Side-chain replacements in a minibinder against a DUF7793 domain-containing protein

The target was a DUF7793 domain-containing protein from Flavobacteriaceae.

Target sequence: MSKMIGFNNAMFWTDEANILYCEFNNDDAGAKLELSLLKSYIAAIIKLCNGKAMPFIIDLKGARGTFSIAAAKYLASNPELEKLKISESYISNTIGTKLLIGFYKRLYDPITPFGVFKDIAAAKKHSLAIKNNLYESN

Starting binder sequence: MSKLLKELKDALKELAKELGGDKPPSEAKKKEIMKLLKSIAKDDDKKDIIYTIYDPLKIIIEGKDGVTREKAFEFIEIVIDTLKKDDEQ

Predicted complex (target, then binder):
């Protein structure tokens, strides 16, 4: 059974394959995700994962703007979230968001396996491939 | 606009050379890059990308948050390549 938690500019949910989806939408190029709102998003994600580690799909196709550096650092260093993220599949088709992802992953979170994809089908394939590899490991 | 974008790419290339050397990168070069970003942001076609990457670039250029010279160099090369590809479209 899927669960979903929504905000004005974000939606979070899980599916029957236990993939955590994050969808961000806003139409303000001047928008900046601040730490206080990010904390609310992380709380929602942790609740949805319910102690189960899963692949994350982060859909940025509808996202404009950026994040504060404080928010990025908090996201990367959150120990509860670290236990829950086994991979990150970003969906992005703008140059700005691709550069933001590159900055974030290189400077703050170089460890979590990740990819950047044009569409959800490719992102889901990557997520499931990583999940299957973990099942084969002992 | 093409001229300003070329100036930015050239300034970033010079900063990358400095980051590969032994001396600290010049403060004048850092200021030049930030000034070019503000000038390019006046163009509606490029405003979104500049606003998106302004703070990240400032962190990299200023060497904040434990950014090593190697990581700064790598990210600056990525920005140069990305801006070049955007120009070709």
């Amino acid at each position: 059974m899927s669960k979903m938690i929504g905000f004005n500019n974000a939606m979070f949910w899980t599916d029957e394959a236990n993939i955590l989806y994050c969808e961000f939408n806003n139409d303000d190029a001047g928008a900046k995700l601040e730490l206080s709102l990010l904390k609310s998003y992380i709380a929602a994600i942790i609740k949805l994962c319910n102690g189960k580690a899963m692949p994350f799909i982060i859909d940025l196709k509808g996202a404009r703007g950026t994040f504060s550096i404080a928010a990025a650092k908090y996201l990367a260093s959150n120990p509860e979230l670290e236990k829950l993220k086994i991979s990150e599949s970003y969906i992005s088709n703008t140059i700005g968001t691709k550069l933001l992802i590159g900055f974030y992953k290189r400077l703050y979170d170089p460890i979590t396996p990740f990819g950047v994809f044009k569409d959800i089908a490719a992102a889901k394939k990557h997520s499931l491939a990583i999940k299957n590899n973990l099942y084969e490991s002992n | 606009m093409s001229k300003l974008l070329k100036e930015l790419k050239d300034a970033l290339k010079e900063l990358a050379k400095e980051l590969g050397g032994d001396k600290p990168p010049s403060e004048a070069k850092k200021k030049e890059i930030m000034k070019l970003l503000k000038s390019i942001a006046k163009d509606d076609d490029k405003k979104d990308i500049i606003y998106t990457i302004y703070d990240p670039l400032k962190i990299i250029i200023e060497g904040k948050d434990g950014v090593t010279r190697e990581k700064a160099f790598e990210f600056i090369e990525i920005v140069i390549d990305t801006l070049k590809k955007d120009d070709e479209q």

All structures, and all gains, losses and neutral effects reported here, were computational estimates rather than measurements.

The I78F variant was predicted to bind the target far better than the starting design. On binder helix 4, isoleucine had reached only target R106, whereas phenylalanine also lay against K98, L99 and G102. Glycine has no side chain, so the ring probably filled a hollow over G102 in the target helix. A few contacts elsewhere were lost, including binder V67 with target L107. This design became the reference.

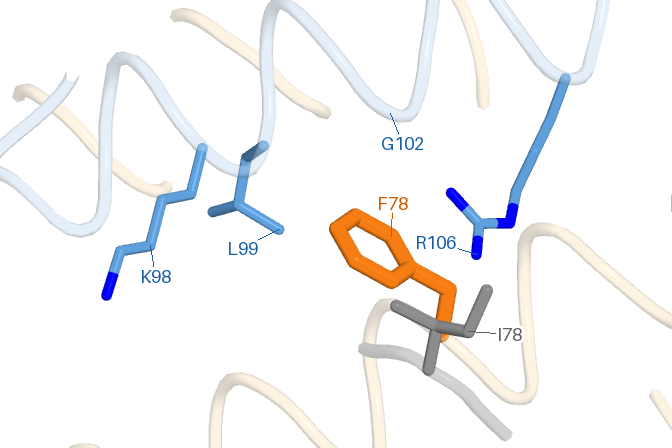
I78F with target K98, L99, G102 and R106, showing the old side chain in gray, the new one in orange and target residues in blue. Here and below, any dashes link polar atoms that lie close in one sampled model; the text goes by what most predictions agree on, which may be fewer bonds.

In the variant with I53S and D65T, modelled recognition of the target was far poorer than in the reference. On binder helix 3, I53 had rested on target L99, which serine only grazed. In the binder loop, D65 had formed a salt bridge with target K73 and a hydrogen bond to Y108, while threonine held no lasting contact. Either loss could have been responsible, and neither replacement was kept.

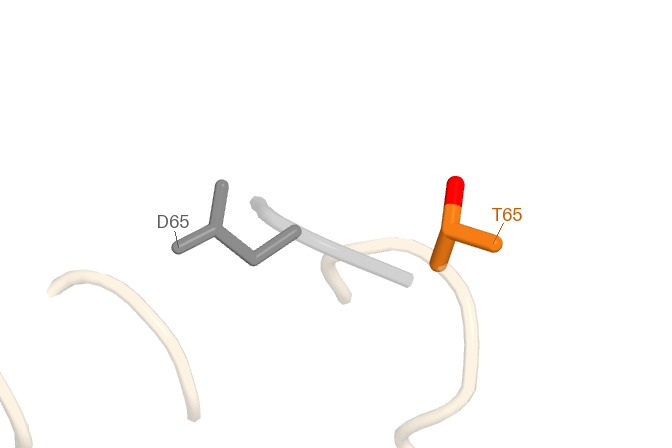
D65T, with the old binder superimposed on the new pose and no target residue near enough to draw.

Introduced together, I49Y and D65L were a large setback for predicted binding. Tyrosine on binder helix 3 still met target I95 but lost the isoleucine's contact with L99. Leucine found target I69 but could not reproduce the aspartate's polar bonds to K73 and Y108. The new hydrophobic contact apparently did not cover these losses, and the pair was discarded.

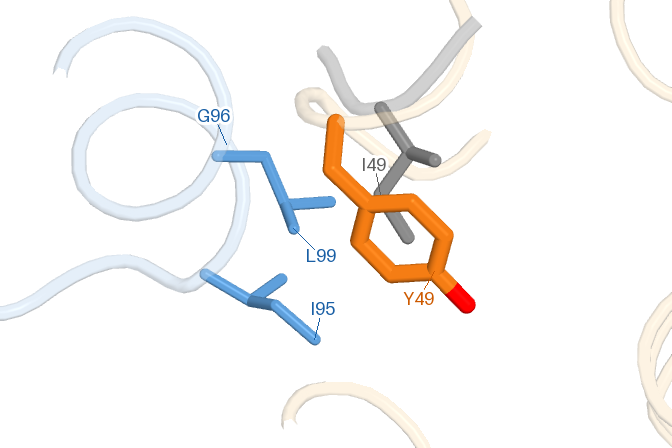
I49Y with target I95, G96 and L99.

The thing to know about D48L was that it greatly weakened the computed interaction. The aspartate on binder helix 3 had formed a salt bridge with target R64. Leucine lay against R64 and A29 but offered no charge, which suggested that charge pairing mattered more here than nonpolar contact. The binder kept D48.

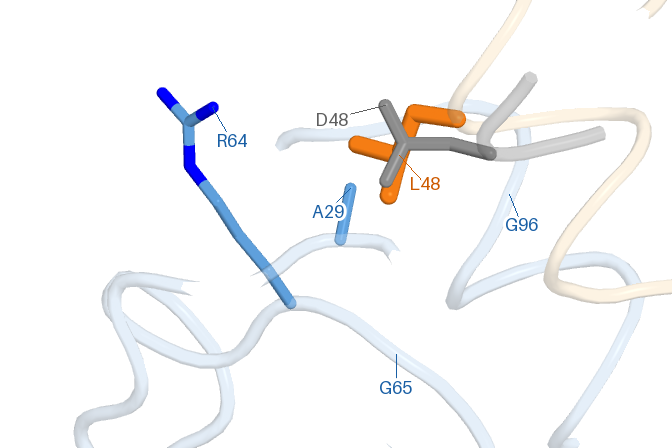
D48L with target A29, R64, G65 and G96.

The variant with P56N and D86N was dropped, as it was predicted to bind far worse. On binder helix 3, N56 kept the proline's contact with target F103 and added L107, while N86 on helix 4 stayed against target I95. Binder I49 lost target L99, and binder D65 lost its hydrogen bond to target Y108. A polar amide may have suited the hydrophobic surface around F103 poorly, although the two replacements could not be separated.

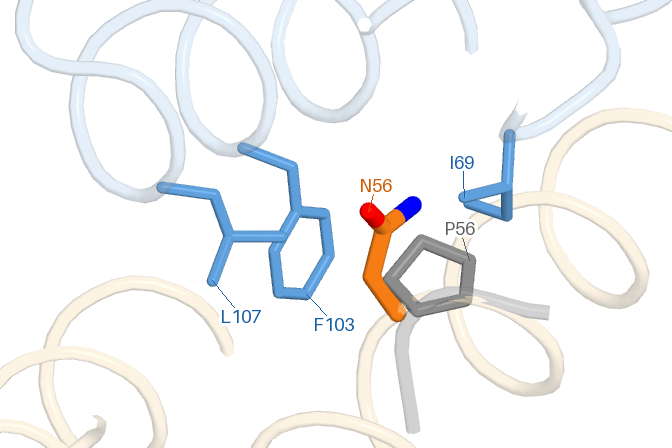
P56N with target I69, F103 and L107.

In the P56M variant, predicted recognition was far poorer than in the reference. Methionine met target F103 as proline had, but binder I49 and D55 lost their respective contacts with target L99 and I69. Hydrophobicity alone seemed insufficient, and proline's compact ring or its effect on the backbone may have helped seat helix 3. Proline stayed.

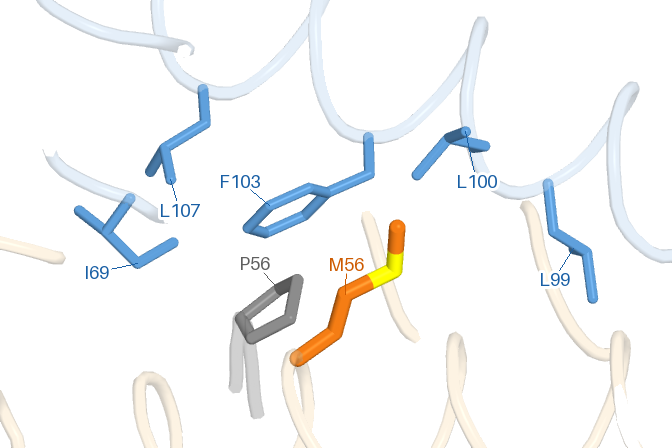
P56M with target I69, L99, L100, F103 and L107.

Introduced into this binder, D22G and I59V were an improvement for predicted binding. Binder position 22, in a loop, had no stable contact with the target before or after. On helix 3, the smaller valine preserved the isoleucine's contact with target I69. The only other difference was a lost hydrogen bond from binder D65 to target Y108, so the contacts did not explain the gain. Both replacements joined I78F in the new reference.

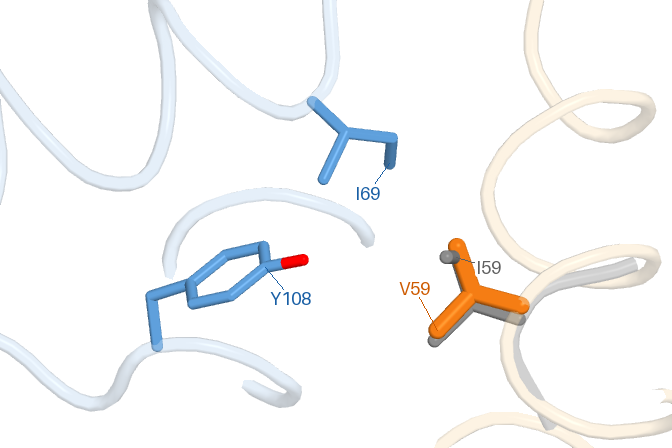
I59V with target I69 and Y108.

F75Y left the modelled interaction about as strong as before. On binder helix 4, either ring lay against target G102, F103 and L107. The added hydroxyl found no new partner, so the shared aromatic ring probably did the work. The reference kept F75.

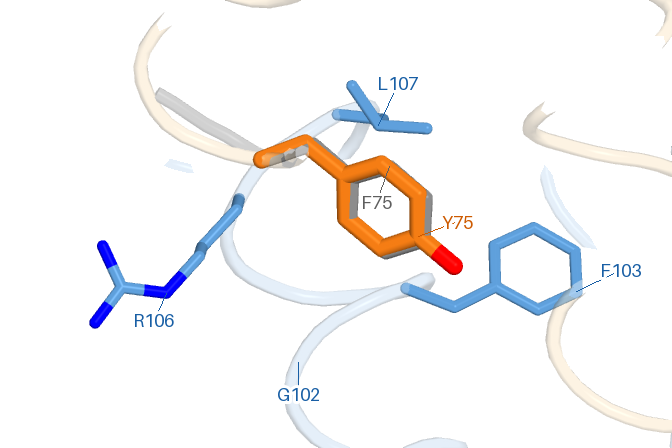
F75Y with target G102, F103, R106 and L107.

The P56W variant was expected to bind the target far worse and was dropped. Where proline had touched only target F103, tryptophan also spread over F67, I69, A72, Y104, L107 and Y108, while binder F75 lost target G102. The broader contact did not account for the decline. As with the earlier replacements of P56, a larger side chain or the loss of proline's backbone constraint may have disturbed the fit.

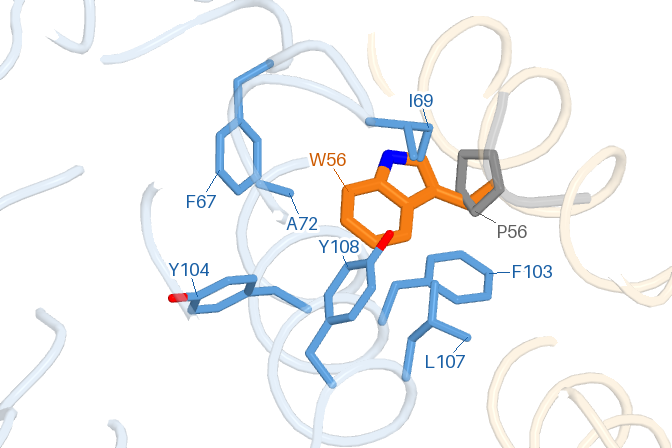
P56W with target F67, I69, A72, F103, Y104, L107 and Y108.

In the variant with T52S and F75Y, computed recognition was roughly equal to that of the reference. On binder helix 3, serine kept target L99, gave up L100 and formed a hydrogen bond to the backbone of G96. Tyrosine again matched the phenylalanine's contacts, and binder V79 gained target L99. These gains and losses may have cancelled, and neither replacement was carried forward.

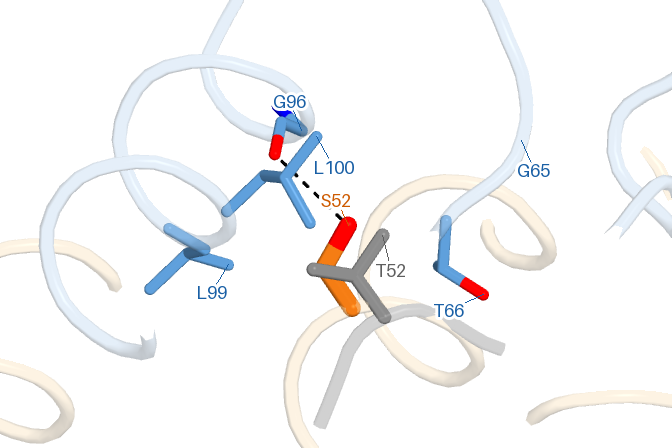
T52S with target G65, T66, G96, L99 and L100.

Introduced on binder helix 3, I49M and V59T were a setback for predicted binding. Methionine retained the isoleucine's contacts with target I95 and L99, but threonine only brushed target I69, where valine had sat firmly. A hydroxyl in place of a methyl beside this hydrophobic residue was a plausible cost, as was methionine's greater flexibility. The reference was unchanged.

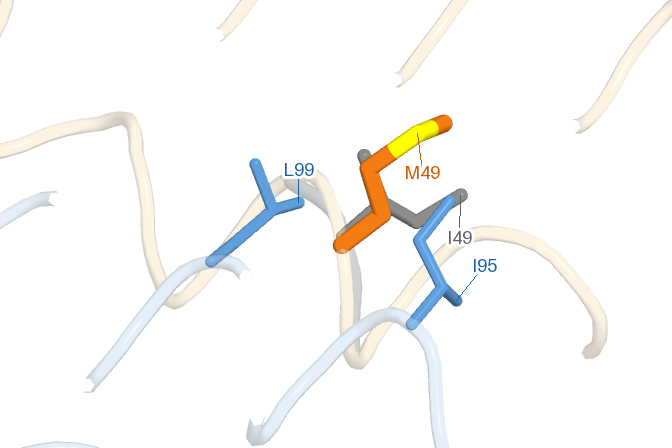
I49M with target I95 and L99.

The pairing of I60L and F78M greatly weakened the predicted interaction and was not kept. Leucine on binder helix 3 met target L107 as isoleucine had. M78 held target G102 and R106 but lost K98 and L99, and nearby binder F75 lost target G102 and L107. Removal of the ring seemed the likelier cause, though I60L could have contributed.

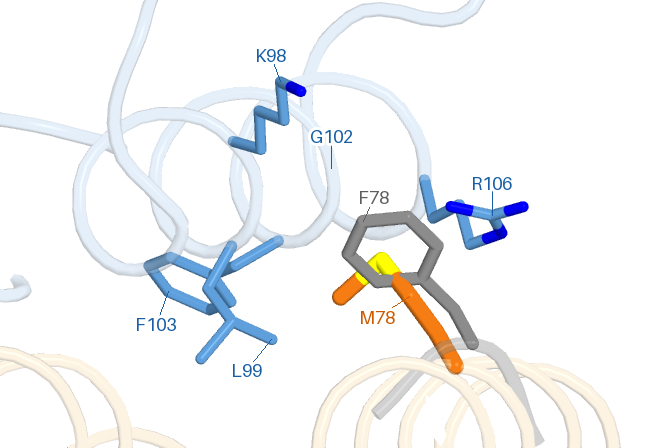
F78M with target K98, L99, G102, F103 and R106.

The F78I variant was dropped, with far worse predicted binding. This reversal removed the ring that had covered target K98, L99, G102 and R106. The binder could no longer be placed reliably on the target, so no new contacts could be assigned, but the result agreed with the earlier gain from phenylalanine.

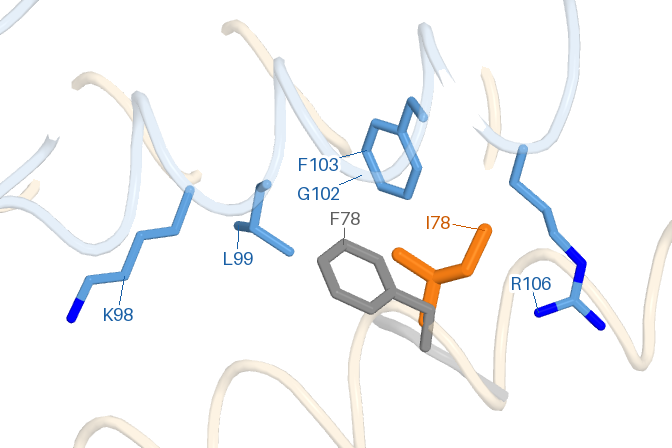
F78I with target K98, L99, G102, F103 and R106.

In the variant with V59L and D65V, modelled recognition was far poorer than in the reference. Although larger than valine, leucine made only glancing contact with target I69 and Y108. Binder V65 lost the salt bridge to target K73 and found no steady substitute. Every design lacking D65 had fared much worse, which pointed to its charge, but each had carried a second replacement. This pair was also set aside.

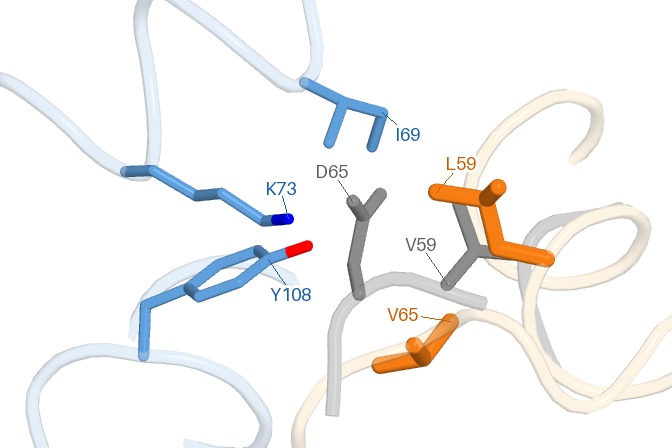
V59L and D65V with target I69, K73 and Y108.

Introduced alone, D48N was a setback for computed binding. Asparagine touched target A29 and formed a hydrogen bond to the backbone of target G65, but the salt bridge to R64 was gone. Because asparagine is close to aspartate in shape, this strengthened the inference that the negative charge mattered. D48 was retained.

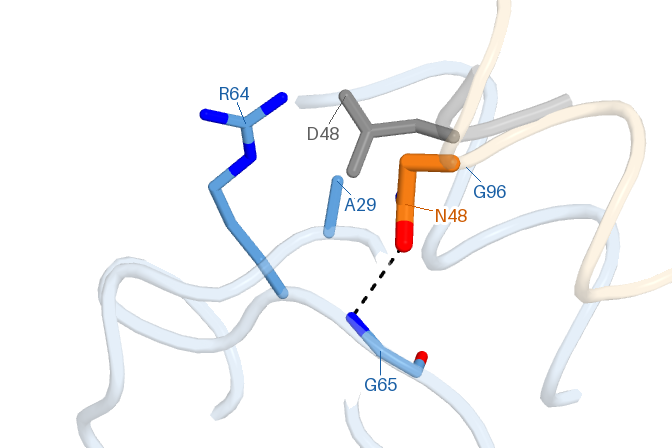
D48N with target A29, R64, G65 and G96.

The thing to know about I49L with K71L was that the pair greatly weakened the predicted interaction. Binder L49 left target I95 and L99 and only skimmed G96. On helix 4, L71 extended the lysine's contact with target L107 to F103 and R106. The binder shifted on the target, and its T52 and I53 both lost target L99. Either replacement might have unseated helix 3, and neither was kept.

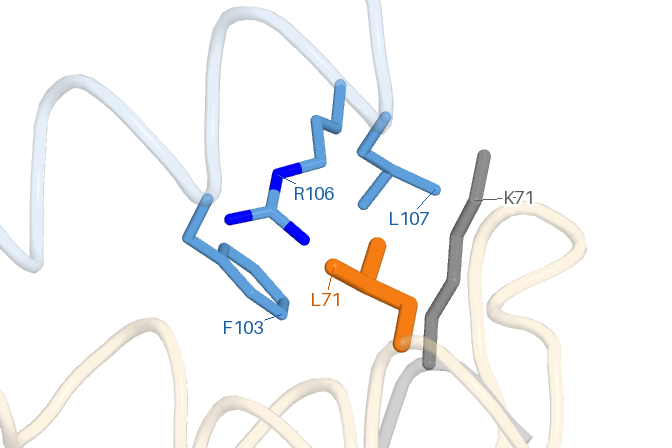
K71L with target F103, R106 and L107, the old binder superimposed on the new pose.

The best design overall carried D22G, I59V and I78F. It was predicted to bind far better than the starting design, and its interface was modelled with confidence.

Final binder sequence: MSKLLKELKDALKELAKELGGGKPPSEAKKKEIMKLLKSIAKDDDKKDIIYTIYDPLKVIIEGKDGVTREKAFEFIEFVIDTLKKDDEQ

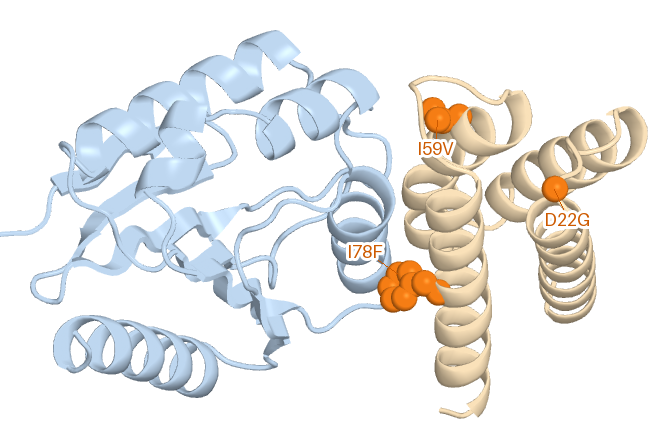
The whole final complex, with the target in pale blue, the binder in pale orange and the side chains that differ from the start as orange spheres.

The predictions favored a binder whose helices 3 and 4 covered the target's hydrophobic surface at I69, I95, L99, L100, F103 and L107. The clearest preference was for phenylalanine at binder position 78, over target G102, with either phenylalanine or tyrosine at 75. On helix 3 they favored proline at 56 and branched hydrophobic side chains at I49, I53, V59 and I60, although those four were changed only in paired designs. Threonine or serine appeared acceptable at 52. Around this core, binder D48, D55 and D65 paired with target R64, K32 and K73, respectively. Support for a negative charge was direct at 48 and suggestive at 65, while 55 was untested.

The predictions argued against neutralizing binder D48 or D65, removing the ring at 78, or replacing P56, even with a residue that touched more of the target. Less certainly, they also disfavored polar side chains at binder positions 53 and 59 and departures from isoleucine at 49.